The target was a PucR C-terminal helix-turn-helix domain-containing protein from Selenomonas ruminantium, possibly a single domain of it.

Target sequence: MSLGRFHHPENGITCYEDLGVLKLLSHIRIEELDDFVQETLGPLVAYDDANKTDYLRTLEIYFQENESLPKAAERMFIHANTLRNRLKKIQDVLGVDLNRADRRVRFYVACQALRIIQHP

Starting nanobody, numbered sequentially along its chain: QVQLQESGGGLVQPGGSLRLSCAASGSTSSINYMGWYRQVPGKERELVATIYSDTLKNFADSARGRFTISRGNAKNTVYLQMNNLKPEDTAVYYCWSLYRGRPLRSTWGQGTQVTVSS

All structures and binding effects described here were computed rather than measured.

The first trial made the nanobody substitutions Y33R, L98I and R105I, and ranked far worse than the starting design, which remained the template. Y33 in CDR1 had rested against the target's Q38 and E39, and L98 in CDR3 against Q38 and V45, while R105 only grazed D49. The variant could not be placed reliably on the target, so no new contacts explained the loss.

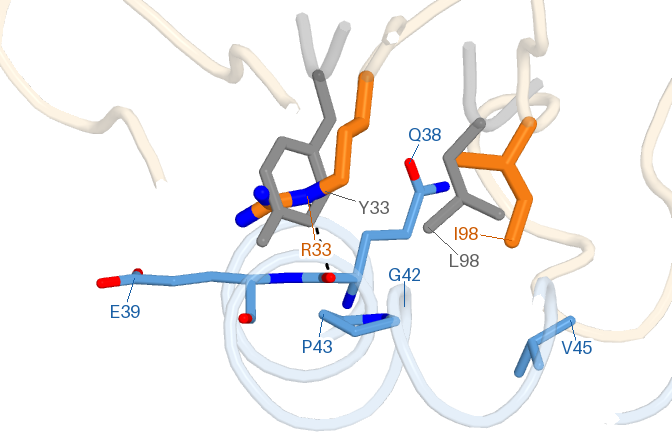
Y33R and L98I near target Q38, E39, G42, P43 and V45, with old side chains in gray, new ones in orange and target residues in blue. Each close-up shows one of several predicted models, with close polar atoms joined by dashes; the text counts only contacts that most of the models share.

With R100F, R102K and S106K in CDR3, the second trial was expected to be a much weaker binder. In the template, R100 formed a salt bridge with target D35, R102 hydrogen-bonded to the backbone of I117, and S106 hydrogen-bonded to D49. Phenylalanine cannot form a salt bridge and lysine is much longer than serine, but with no dependable model of the complex, the cause stayed open.

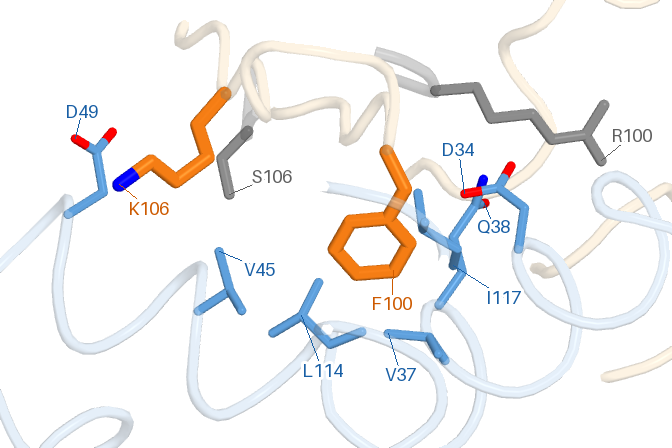
R100F and S106K beside target D34, Q38, V45 and D49.

The third trial combined Y33F, L98V and R100H and ranked worse. It removed a hydroxyl beside target Q38 and E39, shortened the side chain lying on V45, and replaced the arginine paired with D35. The binding arrangement became uncertain, and no single substitution could be blamed.

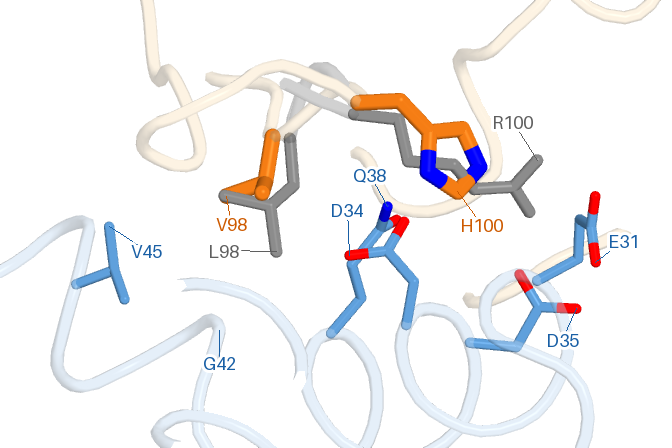
R100H and L98V near target D34, D35, Q38 and V45.

W96I, L98Y and S106D, in the fourth trial, gave a design expected to bind far more weakly. These CDR3 positions had contacted target A46, Q38 and V45, and D49, respectively. An aspartate facing D49 might have been repelled, although the complex was too poorly defined to show it.

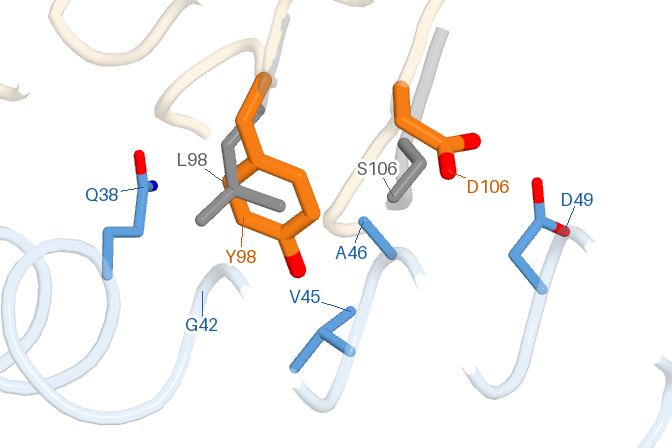
L98Y and S106D near target Q38, V45, A46 and D49.

The fifth trial, L98V with Y99L and L104V, ranked worse. Both original leucines had lain against target Q38 and V45, whereas Y99 scarcely reached Q38. Shortening the two together may have left that surface poorly covered, but there was no trustworthy bound structure to check.

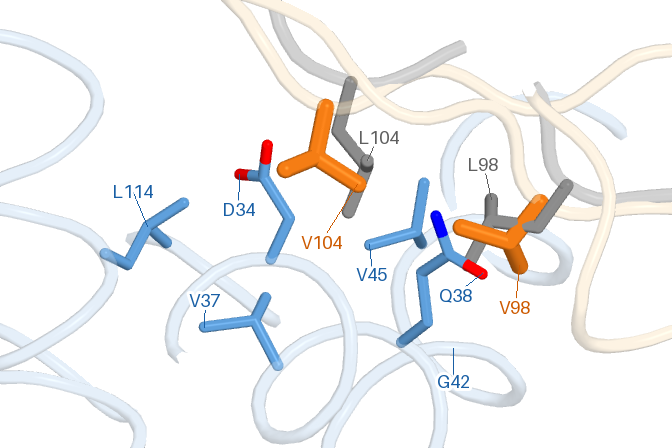
L104V and L98V around target Q38, G42, V45 and L114.

N32K alone, in the sixth trial, left the ranking about the same. The CDR1 asparagine had hardly touched target D35, and the lysine formed a salt bridge with it. Elsewhere, nanobody S106 lost its packing on D49. An exposed ion pair may gain little because both charges are already well solvated by water.

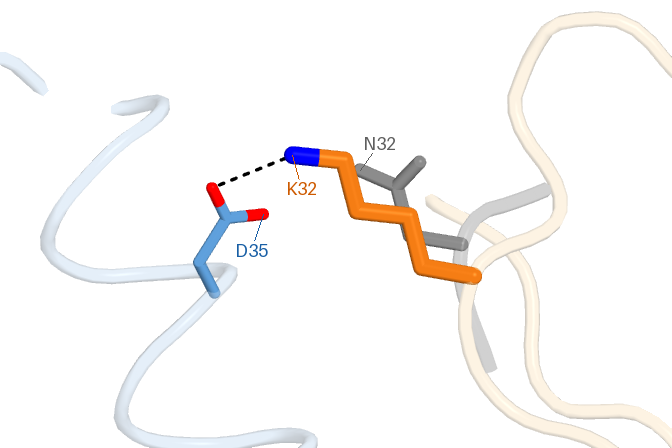
N32K beside target D35.

The seventh trial, R100N, was expected to bind about as well as the template. Asparagine still lay against target D34 but gave up the salt bridge to D35, which gained a hydrogen bond from nanobody N32. The bridge therefore appeared dispensable.

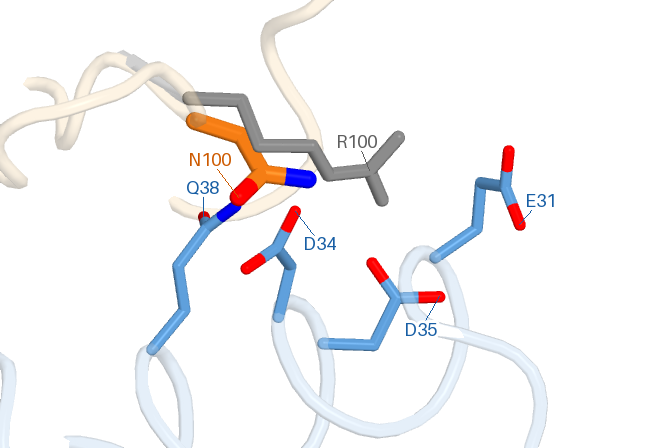
R100N near target E31, D34, D35 and Q38.

L56H and R100S together made no clear difference to the ranking in the eighth trial. At CDR2 position 56, histidine only brushed target E39, as leucine had. Serine at 100 kept the contact with D34 without bridging to D35, again suggesting that a small polar residue sufficed there.

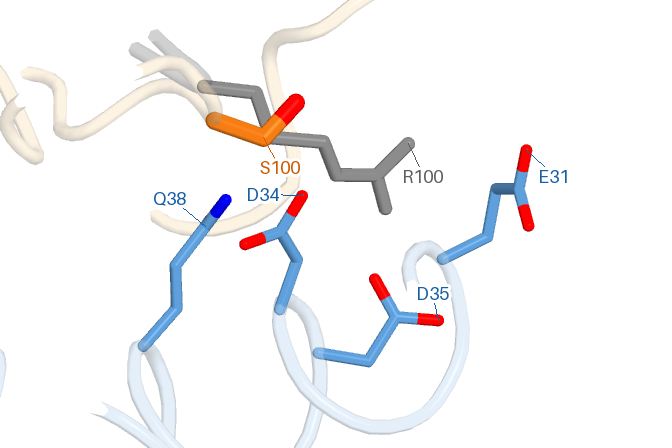
R100S near target E31, D34, D35 and Q38.

The ninth trial introduced Y52T in CDR2, ranked better and became the template. Tyrosine had hydrogen-bonded to target D35 and packed against D35 and E39, while threonine made no persistent contact. The contacts alone did not explain the gain, though removing the ring may have let the nanobody settle more comfortably.

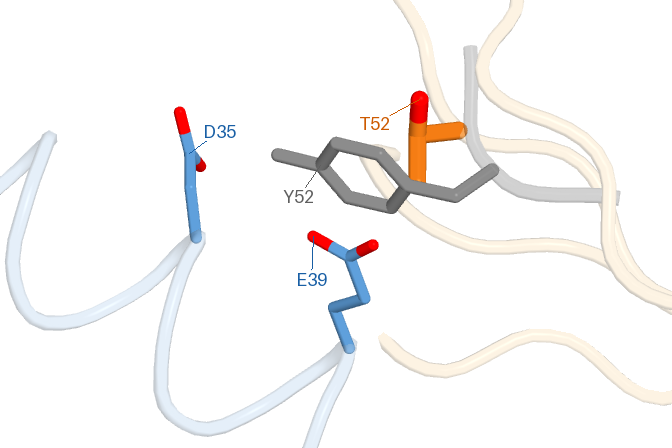
Y52T beside target D35 and E39.

Y33L, P103S and S106V made up the tenth trial, which was expected to be a stronger binder and was carried forward. Tyrosine 33 had spread across target Q38, E39 and G42. Leucine packed on Q38, and its backbone now hydrogen-bonded to that residue, as did the backbone of nanobody Y99. V106 exchanged serine's hydrogen bond to D49 for packing on V45 and D49, while position 103 lost only a faint contact with Q118. Framework Y37 also gained a hydrogen bond to the backbone of target P43, although R102 lost its bond to I117. The new backbone bonds suggested a closer fit, but this trial could not apportion the credit.

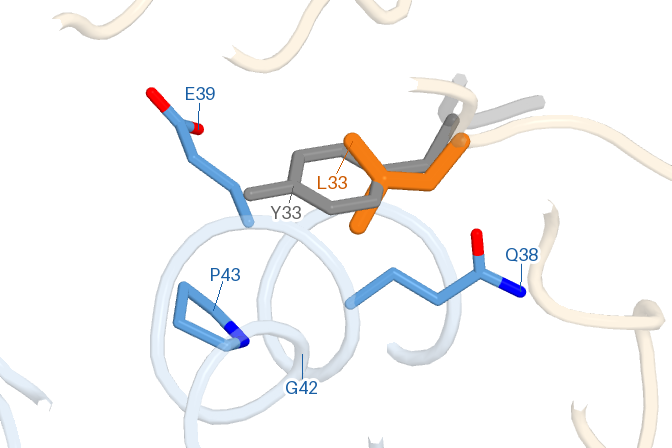
Y33L against target Q38, E39, G42 and P43.

The eleventh trial changed CDR2 with S53R, T55G and L56R, and ranked better, so all three entered the template. None of the old residues had held a steady target contact, nor did R53 or G55. R56, however, lay along target E39 and formed a salt bridge with it. A long, positive side chain suited this acidic patch and was the most visible explanation, though it was not tested alone.

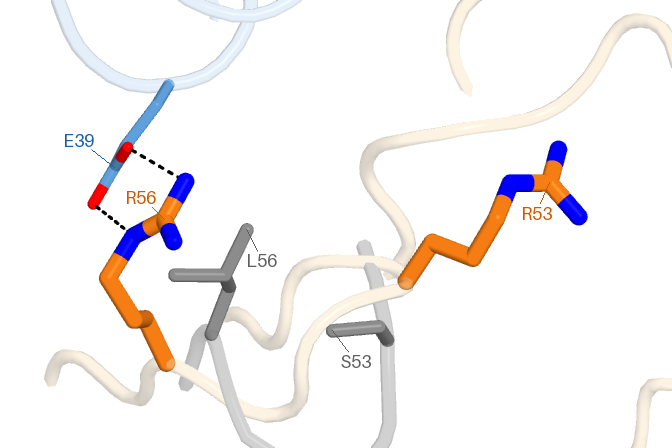
L56R and S53R with target E39.

In the twelfth trial, L33R, R56N and R102F produced what was expected to be a far weaker binder. R33 hydrogen-bonded to the backbone of target Q38 and E39, but lost leucine's packing on Q38 and G42 and the bond from its own backbone to Q38. N56 was neutral and short, and the salt bridge to E39 disappeared. F102 gained packing on I117, which evidently did not compensate.

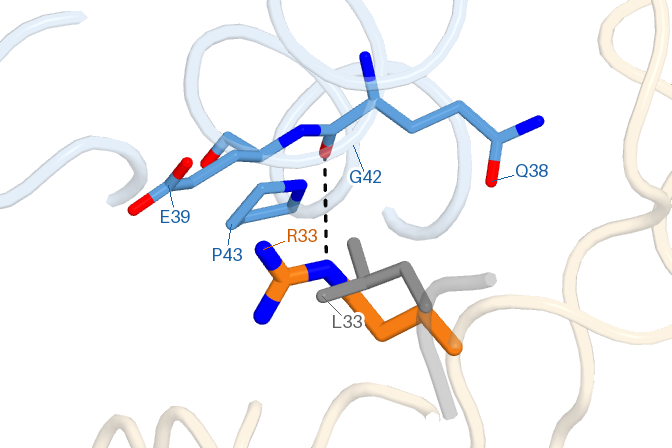
L33R near target Q38, E39, G42 and P43.

The thirteenth trial restored tyrosine with L33Y and ranked far worse. The ring covered the same target residues as leucine, Q38, E39 and G42, yet the backbone hydrogen bond to Q38 vanished. Nanobody N32 also lost contact with D35, and Y37 with target Y47. This single substitution showed that position 33 mattered, probably because a bulky side chain held CDR1 away from the target helix.

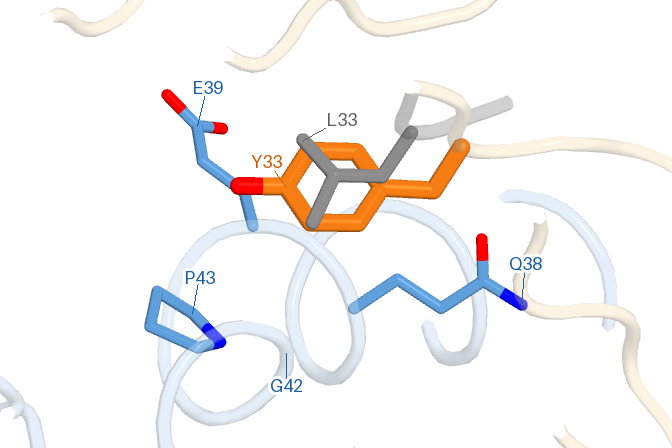
L33Y against target Q38, E39, G42 and P43.

A much weaker binder was expected from L33F, G101N and R102W, the fourteenth trial. F33 extended its packing to target P43 but, like tyrosine, lost the backbone bond to Q38. N101 made no lasting contact, while W102 reached I30, D34 and I117. Broader contact did not bring a better design, and the result was consistent with ring size being the difficulty at 33.

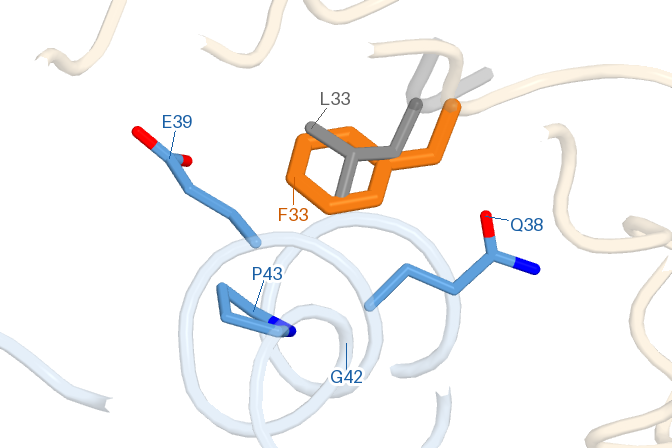
L33F against target Q38, E39, G42 and P43.

The fifteenth trial paired W96G with L98V in CDR3; it ranked better and replaced the template. Glycine gave up tryptophan's contacts with target G42 and A46, and valine kept Q38 while releasing G42 and V45. In exchange, framework Y37 and L47 packed onto target P43, and N32 hydrogen-bonded to D34. Less bulk may have let the helix sit closer to the framework. L98V had appeared in two poorer designs, so its value may have depended on its neighbours.

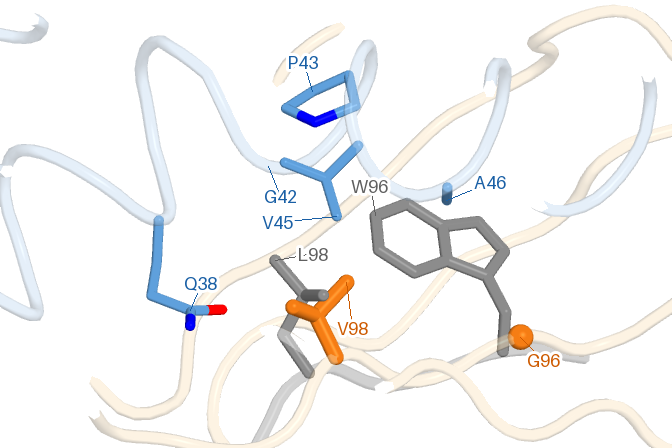
L98V and W96G near target Q38, G42, P43, V45 and A46.

L33Y was tried on this new template in the sixteenth trial and was expected to bind much more weakly. Tyrosine retained target G42 and P43 but lost both the packing and the backbone bond at Q38. Nanobody Y37 lost its packing on P43 and Y47, and N32 its bond to D34. Trimming CDR3 had apparently not made room for the ring.

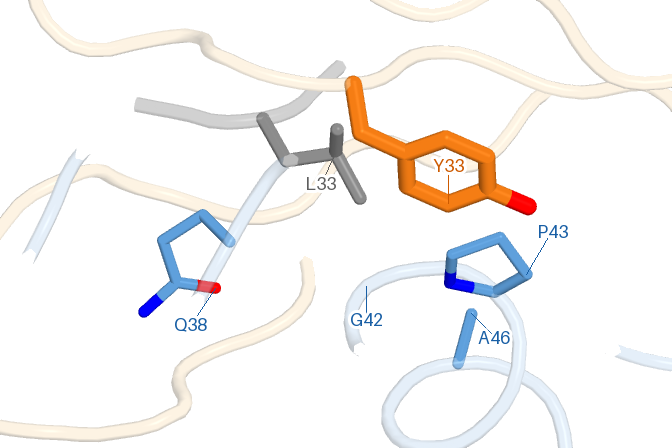
L33Y near target Q38, G42, P43 and A46.

The seventeenth trial, N32K with N58D and G101E, ranked far worse. K32 traded hydrogen bonds to target D34 and D35 for a salt bridge with D35 and a backbone bond to Q38. N58 had bonded to the backbone of E39 and touched P43, and the backbone of G101 had bonded to D34; neither acidic replacement kept a stable contact. Nanobody Y37 also let go of P43. Since N32K had been neutral on an earlier template, negative charge added near an acidic surface was the likelier cause.

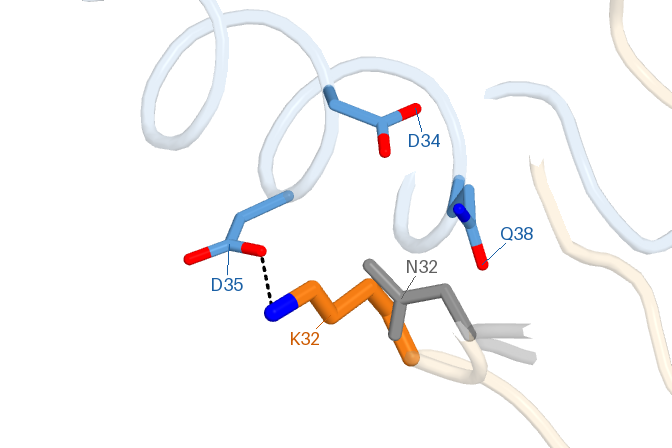
N32K near target D34, D35 and Q38.

D54S, Y99V and R102W left the expected binding essentially unchanged in the eighteenth trial, and were not kept. S54 replaced a like-charge encounter with target D35 by a hydrogen bond. V99 preserved the backbone bond to Q38. W102 kept its backbone bond to Q118 and added packing on I117, but lost arginine's bond to the Q118 backbone. Positions 99 and 102 may have been tolerant because their main chains did much of the work.

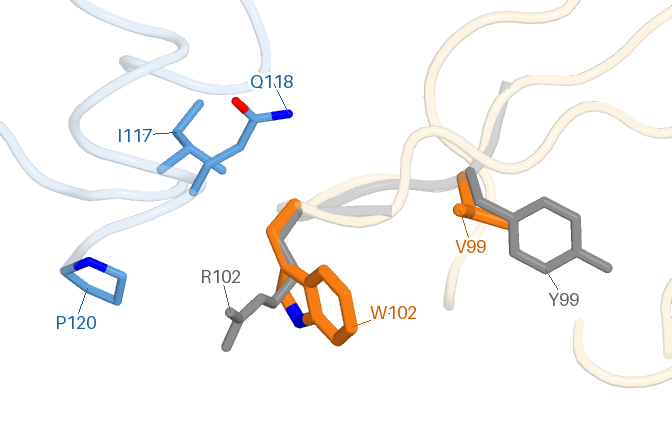
R102W and Y99V with target I117, Q118 and P120.

With L33R, T52I and R100K, the nineteenth trial ranked far worse. R33 bonded to the backbone of target Q38 but lost leucine's packing and its own backbone bond there. I52 added D35 to the contacts with Q38 and E39 that threonine had by then acquired, and K100 loosened the contact with D34. Although nanobody R53 gained a salt bridge to D35, Y37 lost its hold on P43 and Y47. Extra bulk at 33, and perhaps at 52, plausibly disturbed the fit.

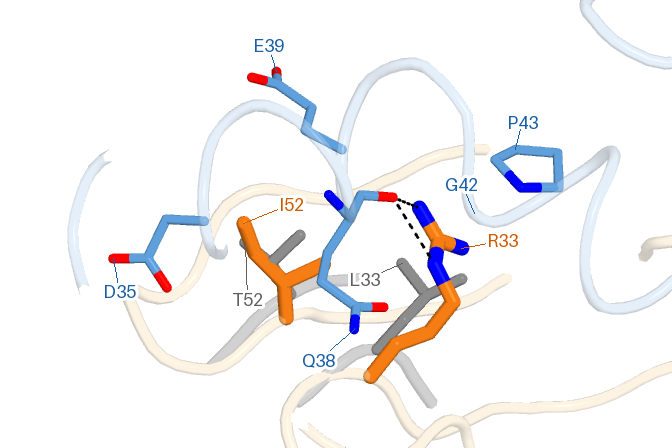
L33R and T52I near target D35, Q38, E39, G42 and P43.

The best design was the template from the fifteenth trial, carrying Y33L, Y52T, S53R, T55G, L56R, W96G, L98V, P103S and S106V. It ranked far better than the start, and its interface was predicted with confidence.

Final sequence: QVQLQESGGGLVQPGGSLRLSCAASGSTSSINLMGWYRQVPGKERELVATITRDGRKNFADSARGRFTISRGNAKNTVYLQMNNLKPEDTAVYYCGSVYRGRSLRVTWGQGTQVTVSS

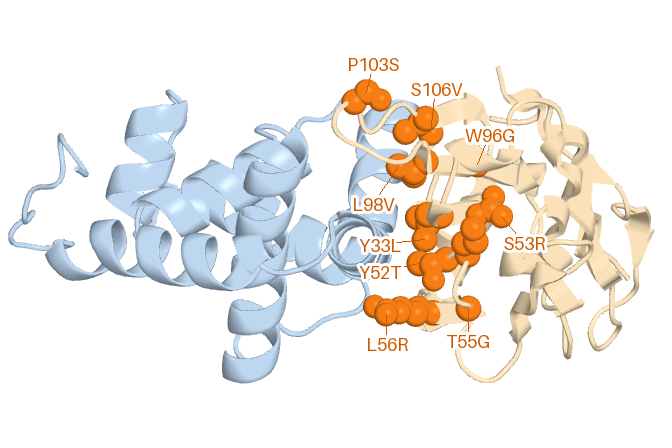
The whole final complex, with the target in pale blue, the nanobody in pale orange and side chains that differ from the start as orange spheres.

The predictions favored a close fit along the target surface from D34 to A50. Leucine at nanobody position 33 had the clearest support, packing on Q38, G42 and P43 while its backbone bonded to Q38. Threonine was preferred to tyrosine at 52, and G96 with V98 was favored as a pair. Framework Y37, L47 and W108, with L104 and V106 in CDR3, supplied largely nonpolar cover for target P43, V45, A46 and A50. Around that core, the best design placed R56 against target E39, hydrogen-bonding asparagines at 32 and 58, glycine at 101 beside D34, and framework E44 against K89.

The predictions argued against aromatic rings or arginine at 33 and, less directly, against acidic residues at 58 and 101 or charged ones at 106. Salt bridges to target D35 brought no evident benefit. Overall, they favored side chains compact enough to let the nanobody's backbone and framework reach the target.